The starting design was a nanobody modelled against a PadR-like family transcriptional regulator from Actinomycetes, or possibly one domain of it.

Target sequence: MLLAVLEPGPLHGYAVIEALRQRSGGRFDLPTGTVYPALRALERAGHLSGDWSTVGGRKRRTYQLTGSGRRALAAERTEWRAYSSALDATLAEAT

Starting nanobody: DVQLQASGGGSVQAGGSLRLSCVASQNLDDFLAMGWYRQVPGSQRERVALIRDDRTNYAGSVEGRFTISRDNAKNSIYLQMNNLKPEDSAVYYCRAYGLAFYWGQGTQVTVSS

Predicted starting complex, target first:
Amino acid sequence: MLLAVLEPGPLHGYAVIEALRQRSGGRFDLPTGTVYPALRALERAGHLSGDWSTVGGRKRRTYQLTGSGRRALAAERTEWRAYSSALDATLAEAT
Amino acid sequence: DVQLQASGGGSVQAGGSLRLSCVASQNLDDFLAMGWYRQVPGSQRERVALIRDDRTNYAGSVEGRFTISRDNAKNSIYLQMNNLKPEDSAVYYCRAYGLAFYWGQGTQVTVSS
């Protein structure tokens, strides 16, 4: 989920949390204490890069996908699609 | 960080049984899905069993012999493996789908003829 919300472009931590909540329909309404460690883990894996900027005298970290992160996202989508086609078809009976 | 701890591997004779456990560091309801994968050296990891809510999915090679289950109170999923065959020998991994895709450390299963 995190890689997918960062696909359109870089986001800072609070924007990531909001994008998770919106794109999941509220399923991932998660606190900073849960989301920020996951962002750092993806950064350590080389899938994200973080840049510091100063806004109003305070530092904030903006995250973006690396080339490795885009490849990982594509692989995750392929894996999820391959597994969950029957389950997602059942769940995706939207109408 | 999300932690997945798999255990319960070991050596067993063909026809025997083993039960694998995977304990997550968070509530299972915070994942979209969880499951078990296995890997034989020199091969890609293959899906064994997945669980999402009350629904399960099994690889054809294990259907009818393996059962995935979960215990939300213990933050755990299990794989009951019955009628084990030598071809089931592999390192078994727990996987969770959530904020990211997570792997546990593997547990070795060895089935002797």
């Amino acid at each position: 989920m995190l890689l997918a919300v960062l696909e359109p472009g870089p986001l800072h931590g609070y924007a990531v949390i909001e994008a998770l909540r919106q794109r999941s329909g509220g399923r991932f309404d998660l606190p900073t204490g849960t989301v920020y460690p996951a962002l750092r883990a993806l950064e350590r894996a080389g899938h994200l890069s973080g840049d510091w900027s100063t806004v109003g005298g305070r530092k904030r970290r903006t995250y973006q996908l690396t080339g490795s992160g885009r490849r990982a996202l594509a692989a995750e989508r392929t894996e999820w699609r391959a597994y969950s086609s029957a389950l997602d078809a059942t769940l995706a009976e939207a109408t | 960080d999300v932690q997945l701890q798999a255990s319960g591997g070991g050596s067993v004779q063909a026809g025997g049984s083993l039960r694998l456990s995977c304990v997550a560091s968070q509530n299972l309801d915070d994942f979209l899905a969880m499951g078990w994968y296995r890997q034989v050296p020199g091969s890609q990891r293959e899906r064994v069993a997945l669980i999402r809510d009350d629904r399960t999915n099994y690889a054809g090679s294990v259907e009818g012999r393996f059962t995935i289950s979960r215990d939300n109170a213990k933050n755990s999923i299990y794989l009951q493996m019955n009628n084990l065959k030598p071809e089931d020998s592999a390192v078994y991994y727990c996987r969770a789908y959530g904020l990211a895709f997570y792997w546990g450390q593997g547990t070795q299963v060895t089935v002797s003829s």

Residues are numbered sequentially along each chain, not by an antibody scheme. Every structure here, and every gain, loss or tie, was computed rather than measured.

The binder's CDR1 lay against the target's R27, F28 and W80, and CDR2 followed a helix from W80 to L91. In CDR3, R95 and Y97 engaged the target's E79, F101 rested on E76 and W80, and L99 nestled among L2, L20 and L30. This design served as the current lead until something outperformed it.

## Step 1: position 32

With L to R at position 32, predicted association with the target deteriorated. This CDR1 leucine had rested against the target's F28 and W80, whereas the arginine variant could not be placed reliably. A long, positive side chain may have been awkward beside those rings and the target's R27.

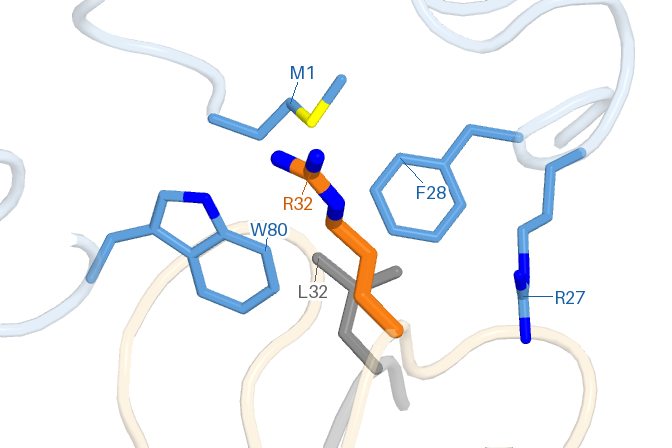
L to R at position 32 near the target's M1, R27, F28 and W80, with the old side chain gray, the new one orange and target residues blue. Here and below, any dashes link polar atoms that lie close in one sampled model; only those that persist from model to model count as bonds in the text.

## Step 2: position 98

There was reason to expect that G to D at position 98 would make binding much weaker. The CDR3 glycine had only grazed the target's M1 and F28, and aspartate left no trustworthy binding position. Glycine can matter despite making little contact, because it fits tight spaces and permits unusual backbone angles.

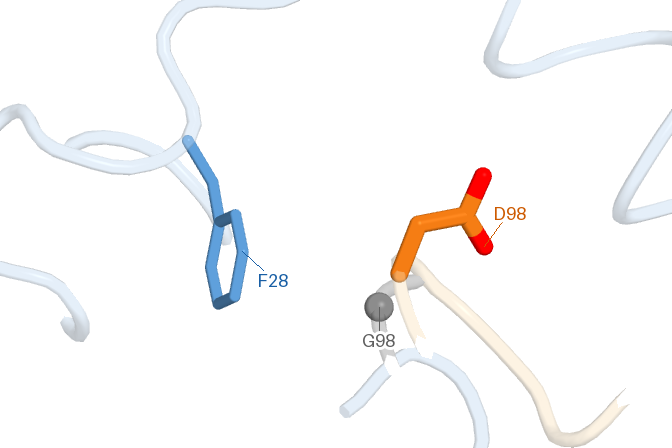
G to D at position 98, with the target's F28.

## Step 3: position 100

In the variant with A to R at position 100, predicted recognition was far better. Alanine had scarcely reached the target's M1, but arginine lay along A38, A41 and L42. Its CDR3 neighbour L99 gained the target's T34 and V35, and the binder's N57 gained a hydrogen bond to T90. Arginine's long hydrocarbon stem probably helped by covering a nonpolar patch. This became the current lead.

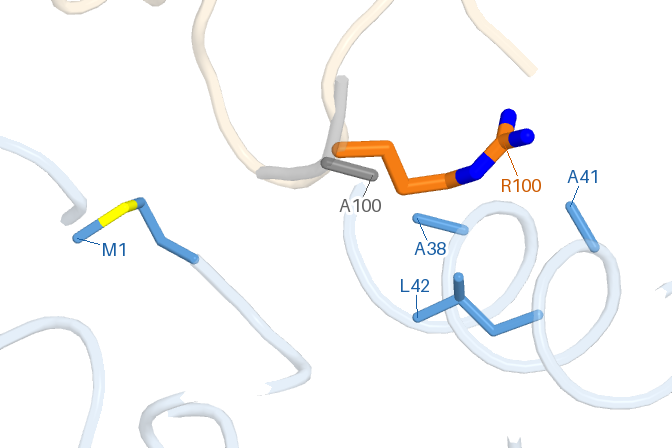
A to R at position 100, with the target's M1, A38, A41 and L42.

## Step 4: positions 33 and 100

For A to L at position 33 together with R to A at position 100, predicted affinity fell sharply relative to the current lead. Leucine in CDR1 touched the same target residues as alanine, W80 and Y83, while position 100 gave up A38, A41 and L42. The binder also lost hydrogen bonds to Y83 and E79. Undoing step 3 plausibly contributed, leaving the leucine's own effect unknown.

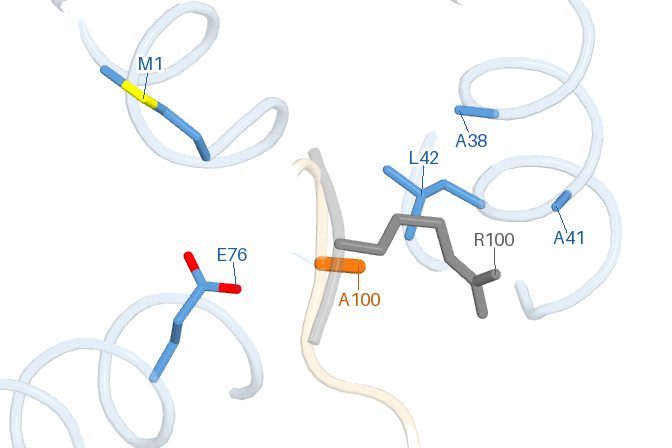
R to A at position 100, with the target's M1, A38, A41, L42 and E76.

## Step 5: position 98

Consider G to D at position 98 again, now alongside R100. Predicted affinity was greatly lowered. In the current lead, glycine made a backbone-to-backbone hydrogen bond with the target's M1; with aspartate, the complex again could not be modelled reliably. Such a close approach may leave little room for a charged side chain.

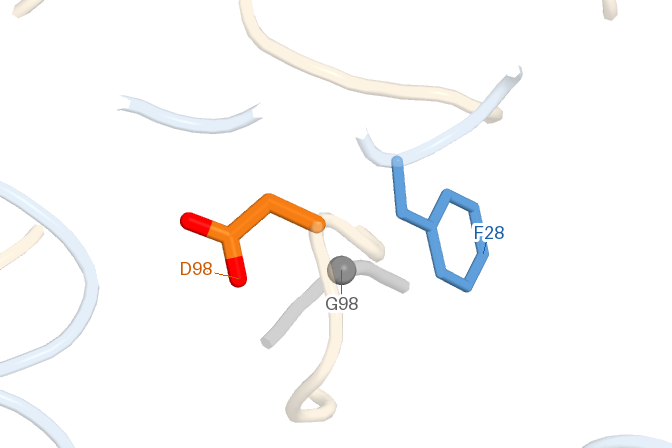
G to D at position 98, with the target's F28.

## Step 6: position 95

With R to K at position 95, modelled association deteriorated. Lysine kept the salt bridge to the target's E79, but elsewhere in CDR3, G98 lost its bond to M1, R100 lost A38 and F101 lost W80. Charge alone was apparently insufficient, and arginine's broader tip may have helped position the loop.

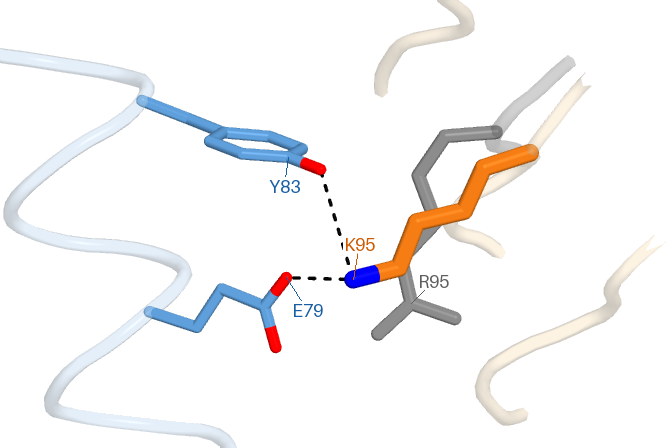
R to K at position 95, with the target's E79 and Y83.

## Step 7: positions 30 and 56

Together, D to N at position 30 and T to S at position 56 were expected to make binding stronger. Both sat at the fringe, the first in CDR1 near the target's F28 and L30, the second in CDR2 near L87 and T90. Asparagine added only a glancing touch on T34, and some contacts vanished, including the binder R55's salt bridge to D88. The contacts did not explain the gain, and neither substitution was tested alone. Both entered the current lead.

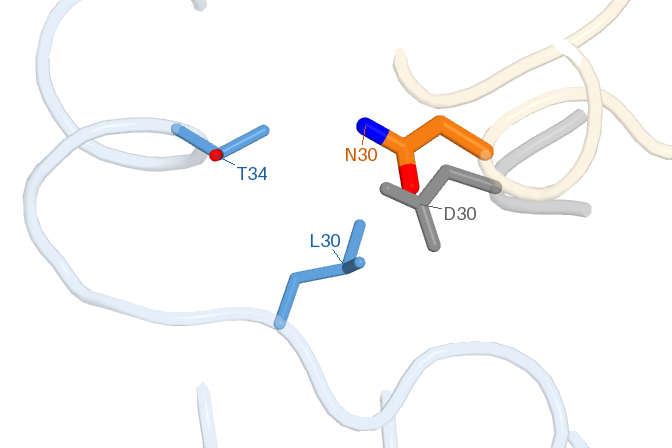
D to N at position 30, with the target's L30 and T34.

## Step 8: positions 57 and 101

In the variant with N to D at position 57 and F to P at position 101, predicted recognition was far poorer. The CDR2 asparagine had hydrogen-bonded to the target's T90 and the backbone of A86, but aspartate held no stable contact. Proline lost phenylalanine's contact with W80 and only skimmed E76. The whole binder shifted, and this step alone could not apportion the blame.

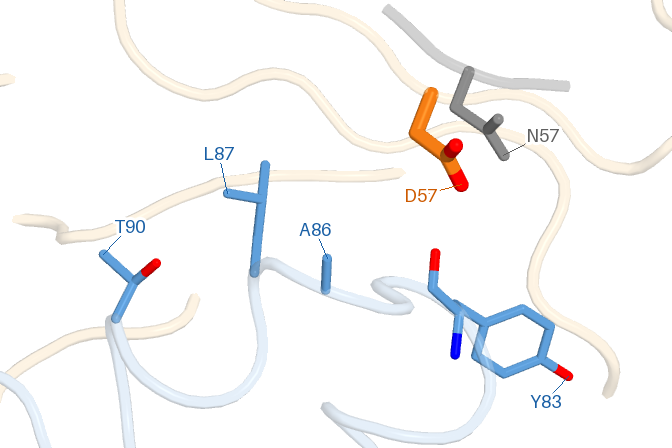
N to D at position 57, with the target's Y83, A86, L87 and T90.

## Step 9: position 33

For A to E at position 33, computed affinity fell steeply. Alanine had fitted against the target's W80 and Y83, while glutamate kept only W80. Despite some new contacts elsewhere, the binder's Y97 came away from E79. Crowding a carboxylate against aromatic rings probably carried a cost in lost hydration.

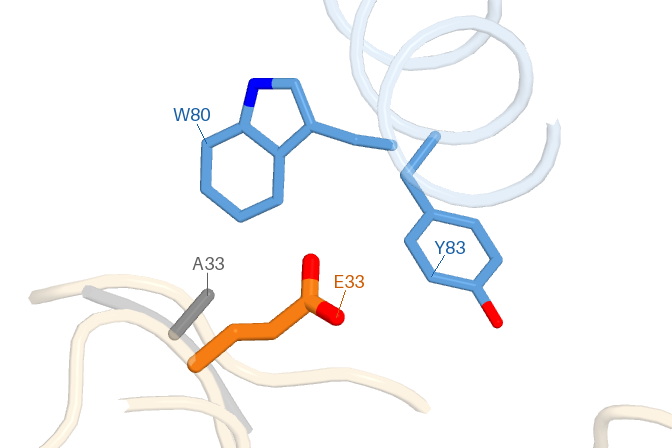
A to E at position 33, with the target's W80 and Y83.

## Step 10: positions 97 and 101

Consider Y to F at position 97 with F to V at position 101. Predicted affinity dropped far below that of the current lead. Phenylalanine preserved tyrosine's packing against the target's E79, W80 and Y83 but lacked the hydroxyl that bonded to E79. Valine reached E76 but not W80. Either loss could have mattered.

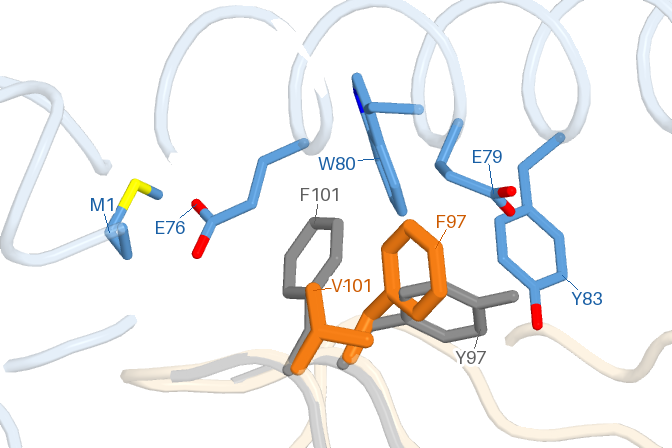
Y to F at position 97 and F to V at position 101, with the target's M1, E76, E79, W80 and Y83.

## Step 11: position 101

With F to G at position 101, predicted association deteriorated greatly. Without the ring, contact with the target's W80 disappeared and E76 was hardly touched. The binder's A33 and N57 also lost contacts with Y83 and A86 respectively, suggesting that phenylalanine steadied the binder along the helix.

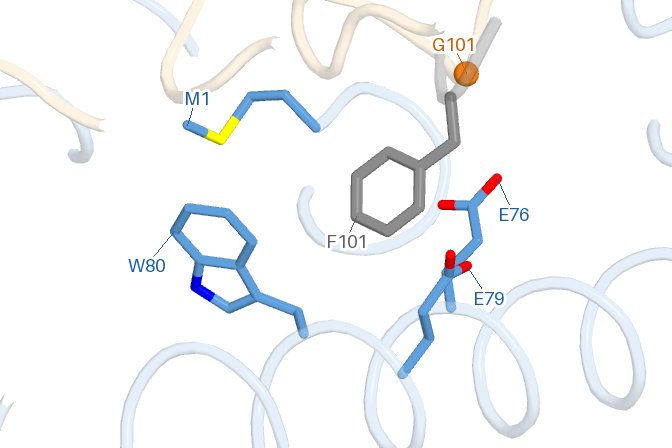
F to G at position 101, with the target's M1, E76, E79 and W80.

## Step 12: position 50

There was reason to expect that L to W at position 50 would weaken binding. Both side chains met the target's Y83 from CDR2, but with tryptophan the binder's Y97 left E79 and bonded to the backbone of M1, while G98 lost its own bond there. The extra bulk may have nudged CDR3 out of place.

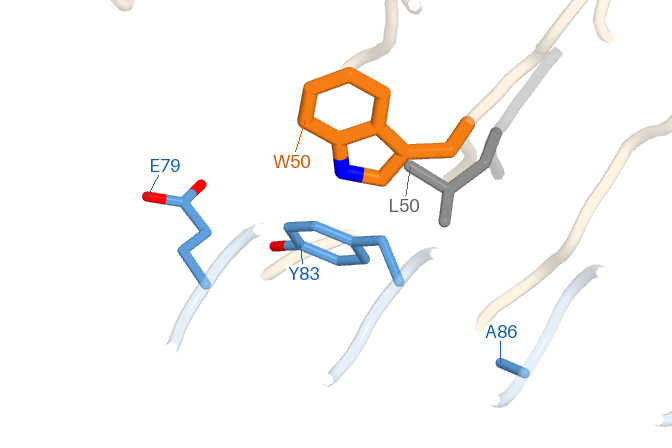
L to W at position 50, with the target's E79, Y83 and A86.

## Step 13: position 57

In the variant with only N to D at position 57, predicted recognition was essentially intact. Aspartate still touched the target's A86 and hydrogen-bonded to T90, although the bond to A86's backbone was gone. That bond seemed dispensable, which pointed to proline as the problem in step 8. The current lead kept asparagine.

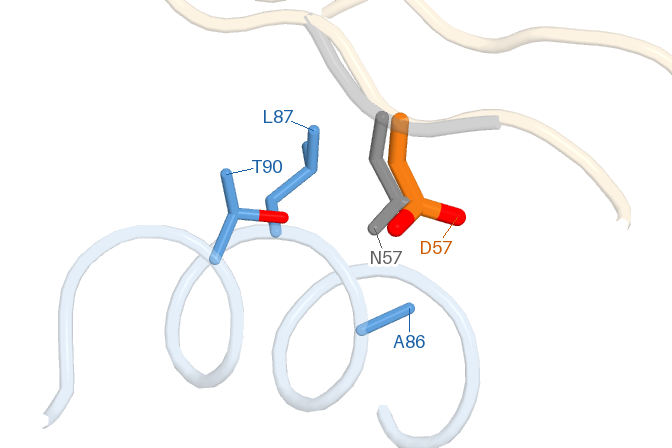
N to D at position 57, with the target's A86, L87 and T90.

## Step 14: position 101

For F to P at position 101 alone, predicted affinity fell sharply, enough to make proline the likely cause in step 8. It met the target's E76 but missed W80, and the binder lost contacts with Y83, T90 and L91. Like valine and glycine, proline lacked the broad ring that seemed to suit this site.

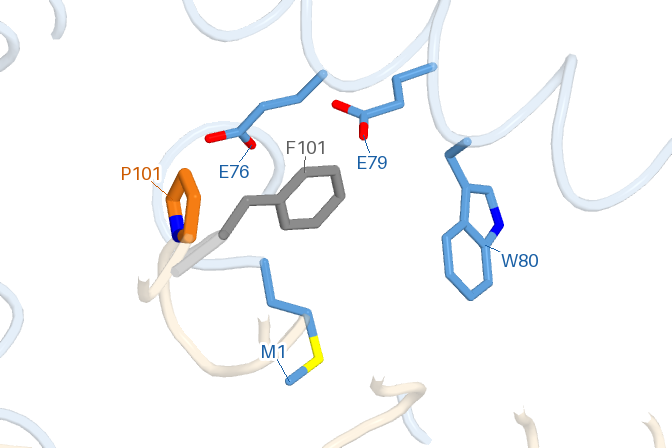
F to P at position 101, with the target's M1, E76, E79 and W80.

## Step 15: position 97

Consider Y to G at position 97. Expected affinity was greatly lowered. Tyrosine had hydrogen-bonded to the target's E79 and lain against W80 and Y83, whereas glycine made no lasting contact. Removing both ring and hydroxyl probably hollowed out the middle of the interface.

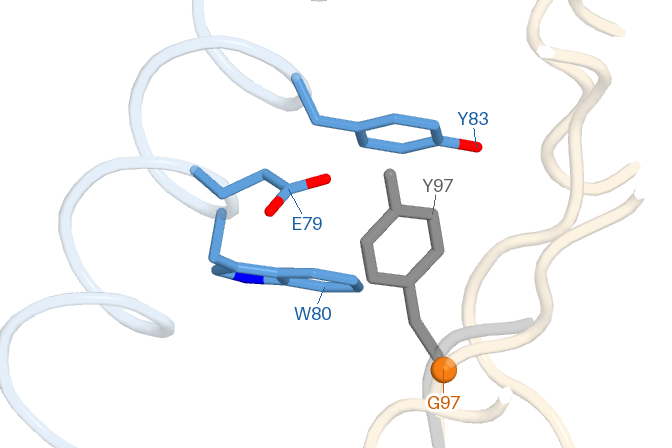
Y to G at position 97, with the target's E79, W80 and Y83.

## Step 16: position 32

With L to D at position 32, predicted association improved. Leucine had touched the target's M1, F28 and W80; aspartate kept F28 and hydrogen-bonded to Y83. The binder's L50 gained L87 and R52 bonded to S84, although A33 and Y97 lost W80. A short acceptor able to meet Y83's hydroxyl may suit this spot better than the long, positive arginine tried in step 1 on the starting design. This became the current lead.

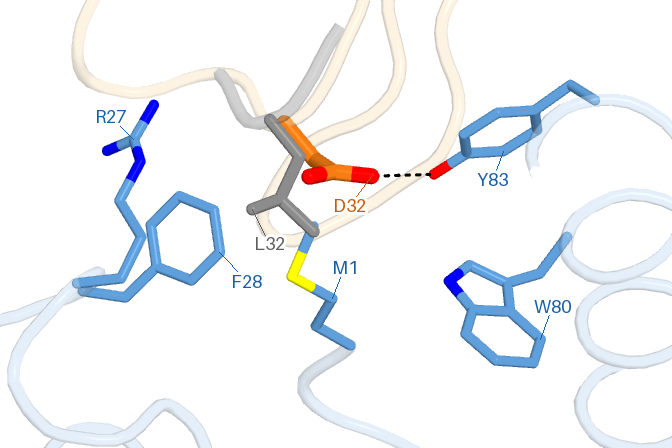
L to D at position 32, with the target's M1, R27, F28, W80 and Y83.

## The resulting design

The best design carried D to N at position 30, L to D at position 32, T to S at position 56 and A to R at position 100. It was predicted to bind far better than the start, with a confidently modelled interface.

Final nanobody: DVQLQASGGGSVQAGGSLRLSCVASQNLDNFDAMGWYRQVPGSQRERVALIRDDRSNYAGSVEGRFTISRDNAKNSIYLQMNNLKPEDSAVYYCRAYGLRFYWGQGTQVTVSS

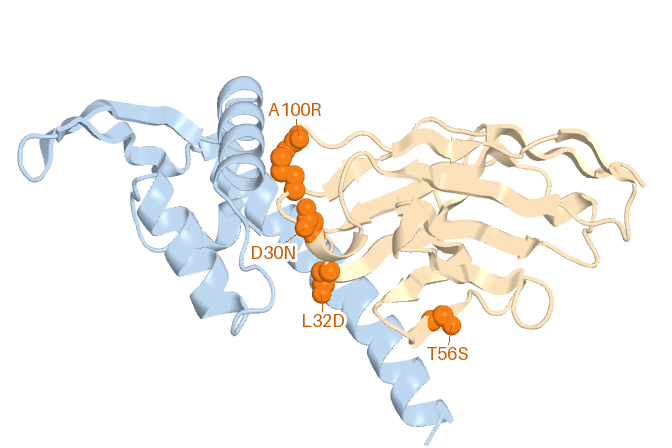
The final complex, with the target pale blue, the binder pale orange and side chains that differ from the start as orange spheres.

For this target, the predictions favored a CDR3 with R95 and Y97 engaging the target's E79, glycine at 98, a long arginine at 100 covering A38, A41 and L42, and phenylalanine at 101 beside E76. The binder's L99, never varied, sat in the hydrophobic patch around L2, L20 and L30.

Around the target's Y83, they favored aspartate at binder position 32, a small alanine at 33 and leucine at 50. Position 57 accepted asparagine or aspartate opposite T90, and N30 and S56 were supported only as a pair.

The predictions argued against arginine at 32, glutamate at 33, tryptophan at 50, lysine at 95, aspartate at 98, and removing the aromatic ring at 97 or 101.